The binder covers a patch on a DUF4160 domain-containing protein from Treponema, made up of the N-terminal loop, a short helical stretch, and a later helix with the loop that follows it. It is a 126-residue nanobody, numbered sequentially rather than by an antibody scheme.

Target: MKLPKYYDFKVCGYYLYFTAKCIIEAFHVHASDSKLTEEGAAKFFVKENGGTEIQKKGVLSQKELKIIQKFIKENYKEMYKKWSALSDSGFFTGK

Starting nanobody: QVQLVESGGGLVQAGGSLRLSCAASGRTSSILLVGWFRQAPGKEREIVGAINWRRGGTYYADSVRGRVTISRDYAQNTVYLQMNSLKPEDTAVYYCAALGLISRGSDEGKKYHEYWGQGTQVTVSS

Predicted complex (target, then binder):
Amino acid sequence: MKLPKYYDFKVCGYYLYFTAKCIIEAFHVHASDSKLTEEGAAKFFVKENGGTEIQKKGVLSQKELKIIQKFIKENYKEMYKKWSALSDSGFFTGK
Amino acid sequence: QVQLVESGGGLVQAGGSLRLSCAASGRTSSILLVGWFRQAPGKEREIVGAINWRRGGTYYADSVRGRVTISRDYAQNTVYLQMNSLKPEDTAVYYCAALGLISRGSDEGKKYHEYWGQGTQVTVSS
Repeated sequence: MKLPKYYDFKVCGYYLYFTAKCIIEAFHVHASDSKLTEEGAAKFFVKENGGTEIQKKGVLSQKELKIIQKFIKENYKEMYKKWSALSDSGFFTGK
Repeated sequence: QVQLVESGGGLVQAGGSLRLSCAASGRTSSILLVGWFRQAPGKEREIVGAINWRRGGTYYADSVRGRVTISRDYAQNTVYLQMNSLKPEDTAVYYCAALGLISRGSDEGKKYHEYWGQGTQVTVSS
């Protein structure tokens, strides 16, 4: 079950979205191609300060990952509002 | 386990309205979220929107934002998709799906299942 994209636009060539698994775990952002292919997707946990921990790099380069992490840092509050409408979980705490 | 049954599909003229129903039965207390999806001929299945089962929070895809409303009838364990201002491009088979929690782990080991309805056809004529 794929859930909505965070935005209708791409960041450095990738859509940002979340999946059903993200709803039962801490706040996640996935980045993938136009088909939202899960095998190659990058996955980021998002902390309360907007910092991210990369759970999976997927097919993304270090440069692409850094660009997306910067975008998340700048926009995470808006993204959290979208994600939290559907999820009962909160920010990633690092464990 | 959760069973889902869609109803309310049919033929409608452009500009019209239609309400789809998704009746849930079984272990409905385990449901976390219900989503509405659609698949037009030759296209990939896409989300229309979703509702958090307990809190009622909703999310809508941009392609339908402002034209659809998802709601829940608590007493009947039923989720509705109200569609207004219908366009021919809304023609598709519409599915409801539920995410159900199977177990709650203390260490992030939560488990879940996806349950799907059979689908109901919506056809919008010009």

All structures and binding effects described here are computed, not measured. Every change is made in the nanobody, and each step is compared with the working design, the best one so far.

## Step 1: Position 59

The predicted effect of p.Tyr59Val, in CDR2, is improved engagement. Tyrosine lies against target Pro4, Lys82 and Leu86 and hydrogen-bonds to the Lys5 backbone. Valine gives up that bond but keeps the other contacts, while binder Leu33 gains target Met1 and Ala20. A compact side chain may let the surfaces settle together. Val59 enters the working design.

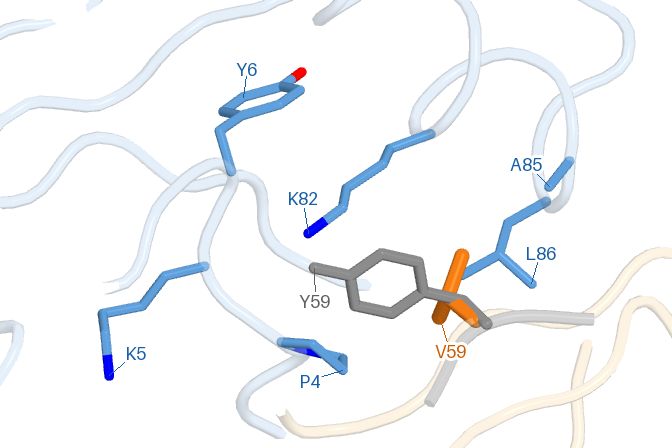
p.Tyr59Val beside target Pro4, Lys82 and Leu86, with the old side chain gray, the new one orange and target residues blue. Here and below, any dashes link polar atoms that lie close in one sampled model; the text follows the consensus of the predictions, so the two can differ.

## Step 2: Position 112

In CDR3, p.Tyr112Ile makes predicted binding essentially no different. Either side chain rests on target Ile24, suggesting that this contact needs no ring. Elsewhere, binder Trp116 gains target Met1 while Leu33 loses its new contacts. Tyr112 stays.

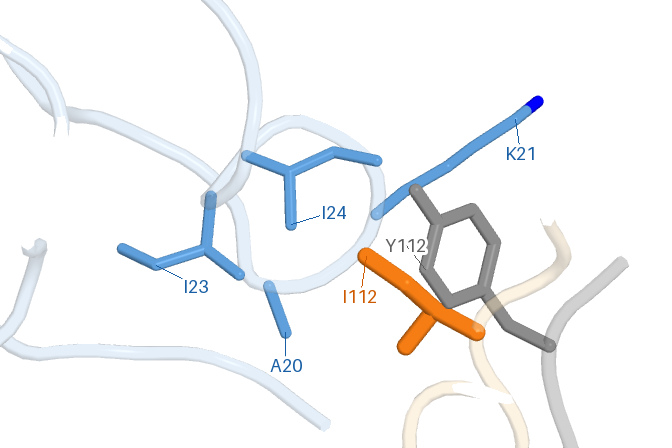
p.Tyr112Ile near target Lys21 and Ile24.

## Step 3: Positions 55, 98 and 99

Together, p.Arg55Tyr, p.Ala98Gln and p.Leu99Met appear detrimental to modelled binding. In CDR2, Arg55 forms a salt bridge with target Asp88 and hydrogen-bonds to the backbone of Ser84, Ala85 and Ser87. Tyrosine retains the Ser84 bond but loses the others and the charge pairing. The CDR3 changes preserve their contacts, so suspicion falls on position 55, though it is not isolated. None is kept.

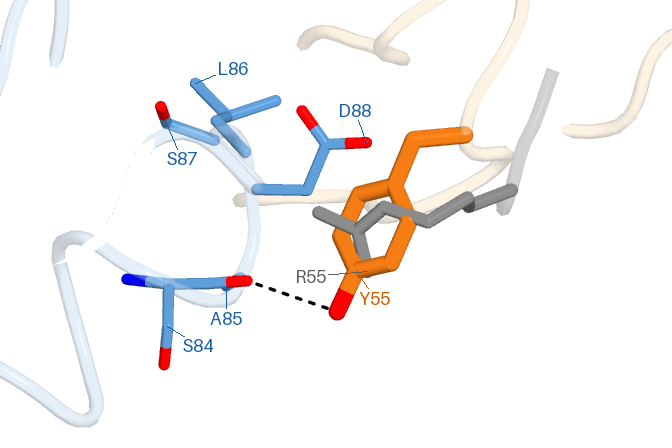
p.Arg55Tyr beside target Ser84 to Asp88.

## Step 4: Positions 99 and 104

The CDR3 pair p.Leu99Phe and p.Arg104Lys is expected to improve binding. Leucine meets target Ala20 and Lys21, whereas phenylalanine meets Ala20 and Met1. Neither residue at 104 touches the target consistently. The ring may suit the nonpolar Met1, but the two effects cannot be separated. Both changes carry forward.

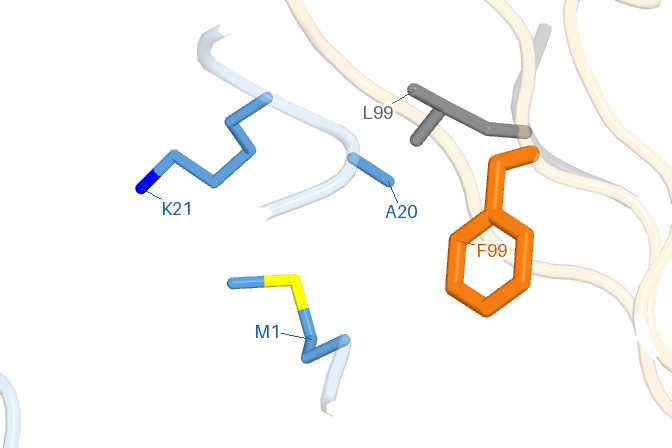
p.Leu99Phe near target Met1, Ala20 and Lys21.

## Step 5: Positions 99, 110 and 112

The variant with p.Phe99Ala, p.Lys110Arg and p.Tyr112Ile performs better than the working design in the predictions. Alanine only grazes target Met1 and Ala20, so the ring at 99 is not essential. Arg110 rests on target Ile24, which lysine hardly reaches, and Ile112 keeps tyrosine's contacts with Lys21 and Ile24. Since isoleucine alone was neutral earlier, the gain may come from its partners or from the combination. All three are adopted.

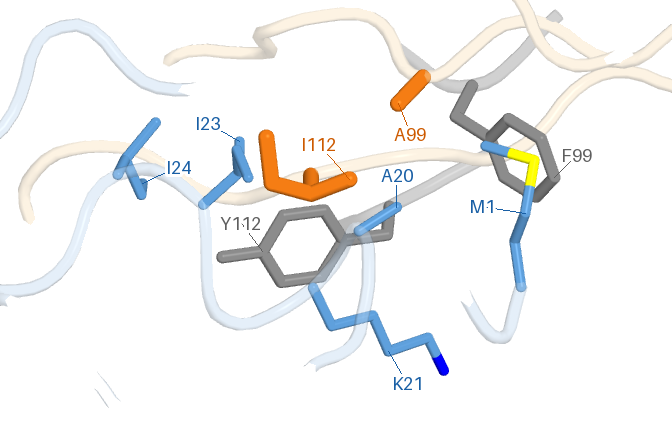
p.Tyr112Ile and p.Phe99Ala near target Met1, Ala20, Lys21 and Ile24.

## Step 6: Positions 33, 52 and 110

With p.Leu33Ala, p.Asn52Met and p.Arg110Val, predicted engagement is sharply reduced, and the nanobody cannot be placed reliably. In the working design, CDR1's Leu33 covers target Leu3 and Ile23, CDR2's Asn52 hydrogen-bonds to the Leu86 backbone, and Arg110 leans on Ile24. Shortening two side chains and removing an amide plausibly undermines all these supports. The set is discarded.

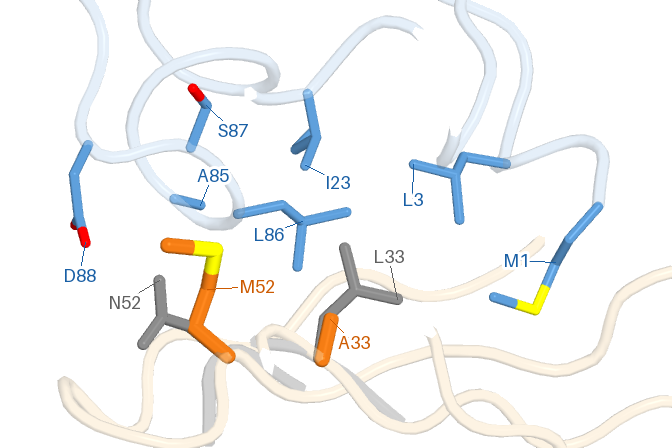
p.Asn52Met and p.Leu33Ala laid onto the earlier pose, near target Leu3, Ile23 and Leu86.

## Step 7: Position 101

In the model, p.Leu101Val leaves binding about the same. The shorter CDR3 side chain only brushes target Ile24, where leucine makes fuller contact, so this interaction seems peripheral. Leu101 remains.

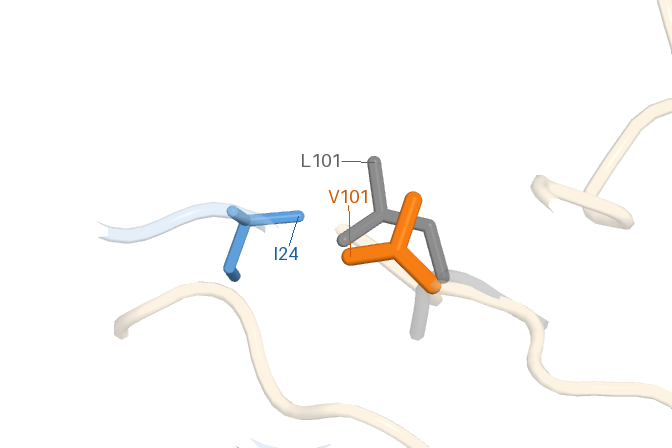
p.Leu101Val beside target Ile24.

## Step 8: Positions 97 and 112

The CDR3 changes p.Ala97Ser and p.Ile112Arg appear strongly detrimental to predicted binding. Serine, like alanine, skims target Met1. Arginine keeps the contacts with target Lys21 and Ile24 and adds a hydrogen bond to the Lys21 backbone, while binder Arg54 gains a salt bridge to Asp88. The contacts do not explain the loss, although a positive charge beside a lysine could be costly. Neither change is retained.

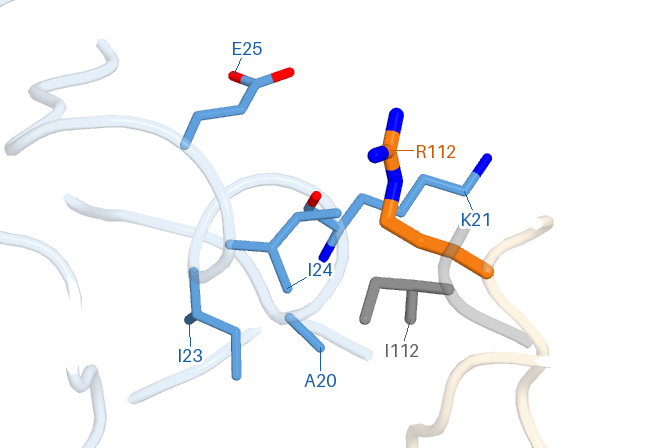
p.Ile112Arg near target Lys21, Ile23 and Ile24.

## Step 9: Positions 99, 110 and 112

Combining p.Ala99Ile, p.Arg110Tyr and p.Ile112Tyr is expected to weaken binding greatly. Ile99 meets target Met1 and Ala20 more fully than alanine, and Tyr110 still touches Ile24. Tyr112 trades Ile24 for a hydrogen bond to the Lys21 backbone. Earlier working designs tolerated bulk at 99 and tyrosine at 112, so Tyr110 or collective crowding may be responsible. The working design stands.

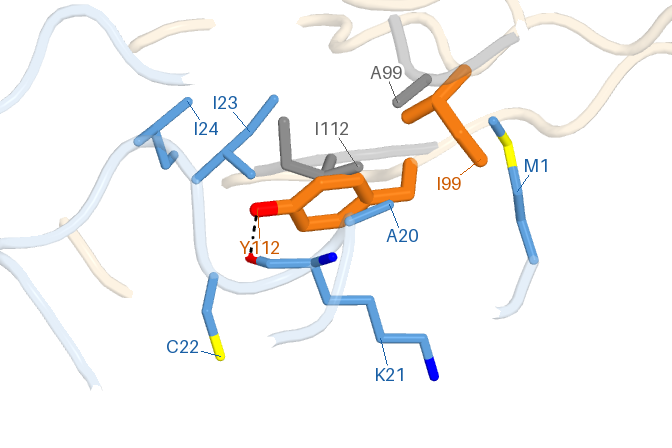
p.Ile112Tyr and p.Ala99Ile near target Met1, Ala20, Lys21 and Ile24.

## Step 10: Position 55

The p.Arg55Leu variant performs worse against the target in the predictions. Leucine scarcely reaches target Asp88, and it supplies neither the salt bridge nor the hydrogen bonds to the Ser84 and Ser87 backbone. This isolated change supports the suspicion from step 3: carbonyls at a helix end, with an acid nearby, suit a positively charged donor. Arg55 stays.

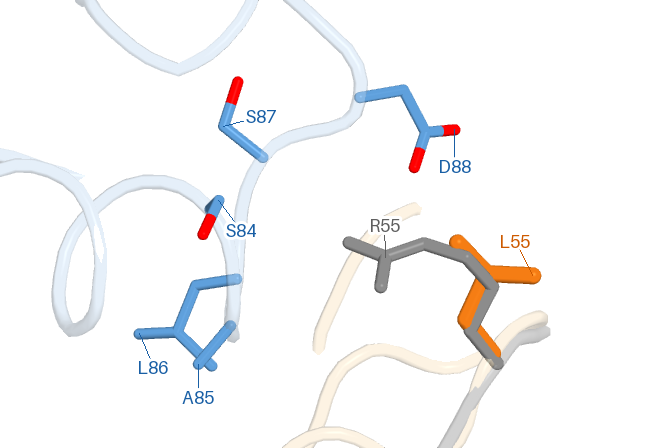
p.Arg55Leu beside target Ser84, Ser87 and Asp88.

## Step 11: Positions 55 and 59

The computed effect of p.Arg55Tyr with p.Val59Glu is much reduced engagement. The pose shifts, and Tyr55 lies against target Asp88 without arginine's polar bonds. Glu59 keeps target Lys82 and Leu86 but loses Pro4, and it forms no salt bridge with the lysine. A carboxylate probably fits this largely nonpolar spot poorly, though its cost is entangled with losing Arg55. Both are dropped.

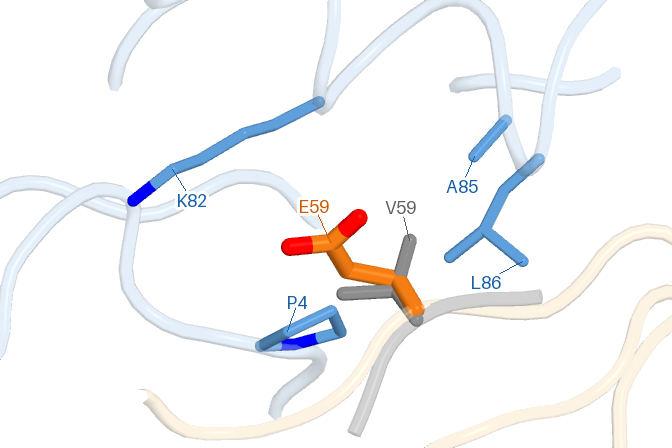
p.Val59Glu near target Pro4, Lys82 and Leu86.

## Step 12: Position 32

In CDR1, p.Leu32Gly makes predicted binding stronger. Leucine only brushes target Ile23 and Ile24, and glycine keeps a faint contact with Ile23. The gains lie elsewhere: binder Leu33 reaches target Ala20, Arg55 closes on Asp88, and Ala97 meets Met1. Less bulk or a freer backbone may help the loops seat. Gly32 joins the working design.

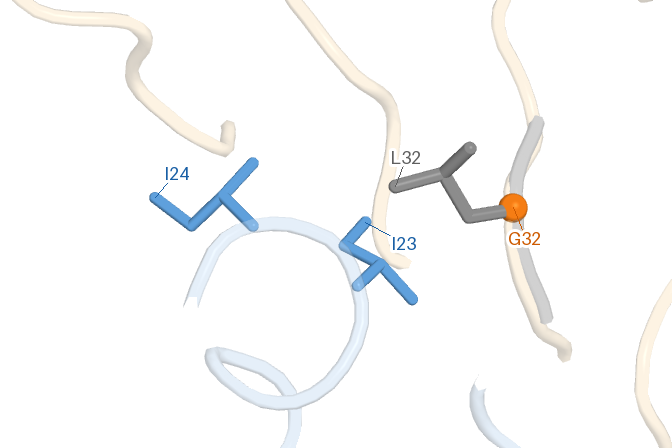
p.Leu32Gly beside target Ile23 and Ile24.

## Step 13: Positions 57, 98 and 114

In the model, p.Gly57Val, p.Ala98Trp and p.Glu114Phe together appear highly detrimental, leaving no trustworthy placement. Gly57 in CDR2 had skirted target Ala85 and Leu86. In CDR3, Ala98 had grazed target Met1, and Glu114 had hydrogen-bonded to its backbone. Phenylalanine cannot make that bond, and the added bulk may clash or distort the loops, but no single cause is established. None carries forward.

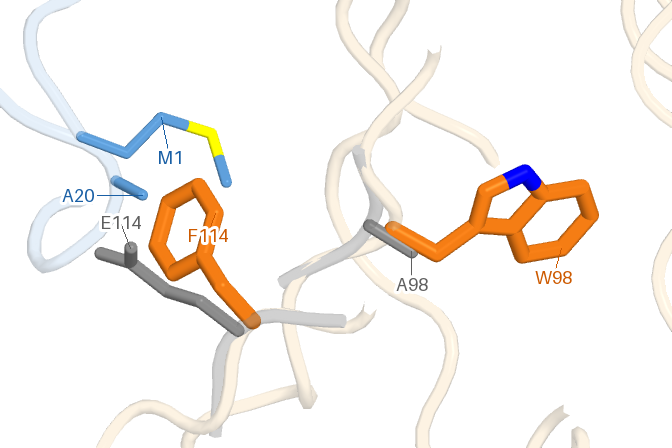
p.Glu114Phe and p.Ala98Trp laid onto the earlier pose, near target Met1 and Ala20.

## Step 14: Position 50

In CDR2, p.Ala50Leu is expected to weaken binding substantially. Alanine touches target Leu86, and leucine extends to Leu3 and Pro4 as well, while binder Ala97 loses Met1. The chemistry matches, so the likely problem is volume: leucine may wedge apart surfaces that already fit. Ala50 is retained.

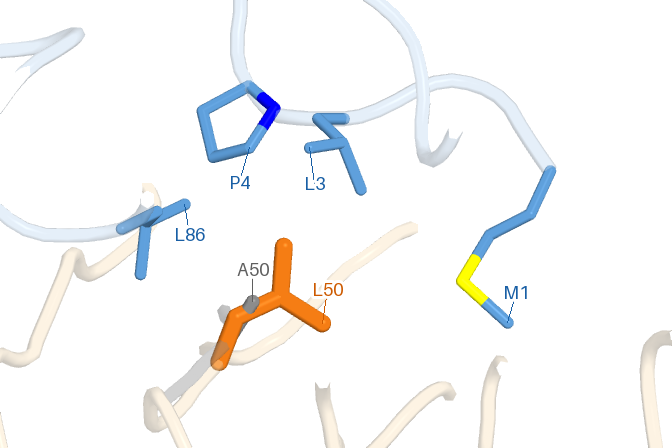
p.Ala50Leu among target Leu3, Pro4 and Leu86.

## Step 15: Positions 59 and 112

The variant carrying p.Val59Phe and p.Ile112Leu performs worse than the working design in the predictions. Phe59 adds target Lys5 and Phe18 to valine's contacts. Leu112 keeps target Ala20, Lys21 and Ile23 but loses Ile24. Either could be responsible, though a penalty for a ring at 59 would agree with step 1. Neither is adopted.

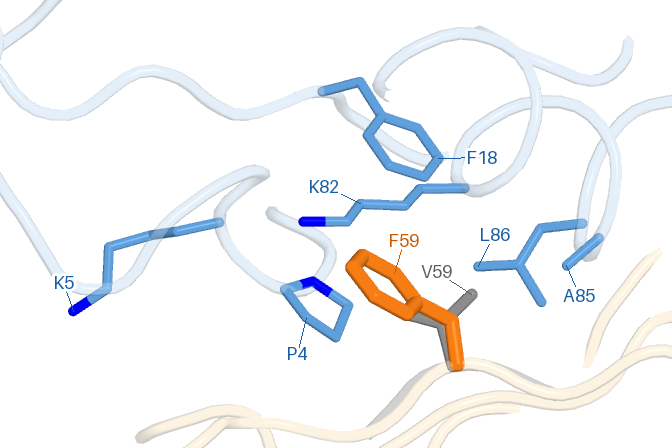
p.Val59Phe near target Pro4, Lys5, Phe18, Lys82 and Leu86.

## Step 16: Position 52

With p.Asn52Asp, predicted engagement falls steeply, and no dependable binding geometry emerges. Asparagine rests on target Leu86 and hydrogen-bonds to its backbone. Aspartate has nearly the same shape but lacks the amide donor and brings negative charge near target Asp88. Methionine in step 6 also lacked that donor, which points to the hydrogen bond as important. Asn52 stays.

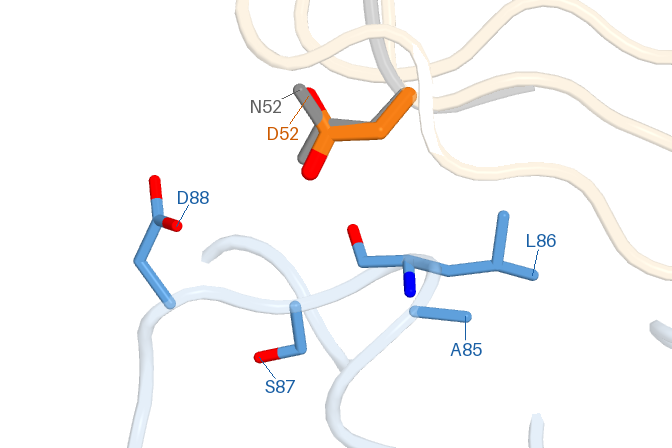
p.Asn52Asp laid onto the earlier pose, beside target Leu86 and Asp88.

## What the predictions favor

The best design overall comes from step 12 and carries p.Leu32Gly, p.Tyr59Val, p.Leu99Ala, p.Arg104Lys, p.Lys110Arg and p.Tyr112Ile. Its predicted binding is far better than the starting design's, and its interface is modelled with confidence.

Final nanobody: QVQLVESGGGLVQAGGSLRLSCAASGRTSSIGLVGWFRQAPGKEREIVGAINWRRGGTVYADSVRGRVTISRDYAQNTVYLQMNSLKPEDTAVYYCAAAGLISKGSDEGRKIHEYWGQGTQVTVSS

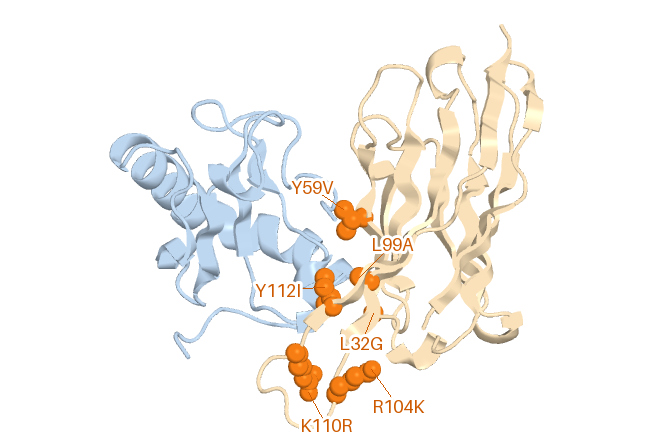
The final complex, with the target pale blue, the binder pale orange and side chains that differ from the start as orange spheres.

Around target Ser84 to Asp88, the predictions favor hydrogen-bond donors and positive charge: binder Asn52 for the Leu86 backbone, and Arg55 for the neighboring backbone and Asp88, which Arg54 also pairs with. Against target Pro4 and Leu86, they favor compact nonpolar residues, Ala50 and Val59.

Target Met1, Leu3 and Ala20 to Ile24 are covered mainly by binder Leu33, Phe37, Ile47, Ala97, Arg110 and Ile112, with Glu114 bonding to the Met1 backbone. Hydrophobic surface seems to suit this region, with glycine preferred at 32, though most of these positions were never varied alone.

The clearest things to avoid are an acid at 52, loss of the arginine at 55 and extra bulk at 50. Rings or acids at 59 and arginine at 112 are also suspect. Throughout, additional contacts improve nothing reliably, and the predictions seem to reward a close fit that preserves the backbone hydrogen bonds around target Leu86.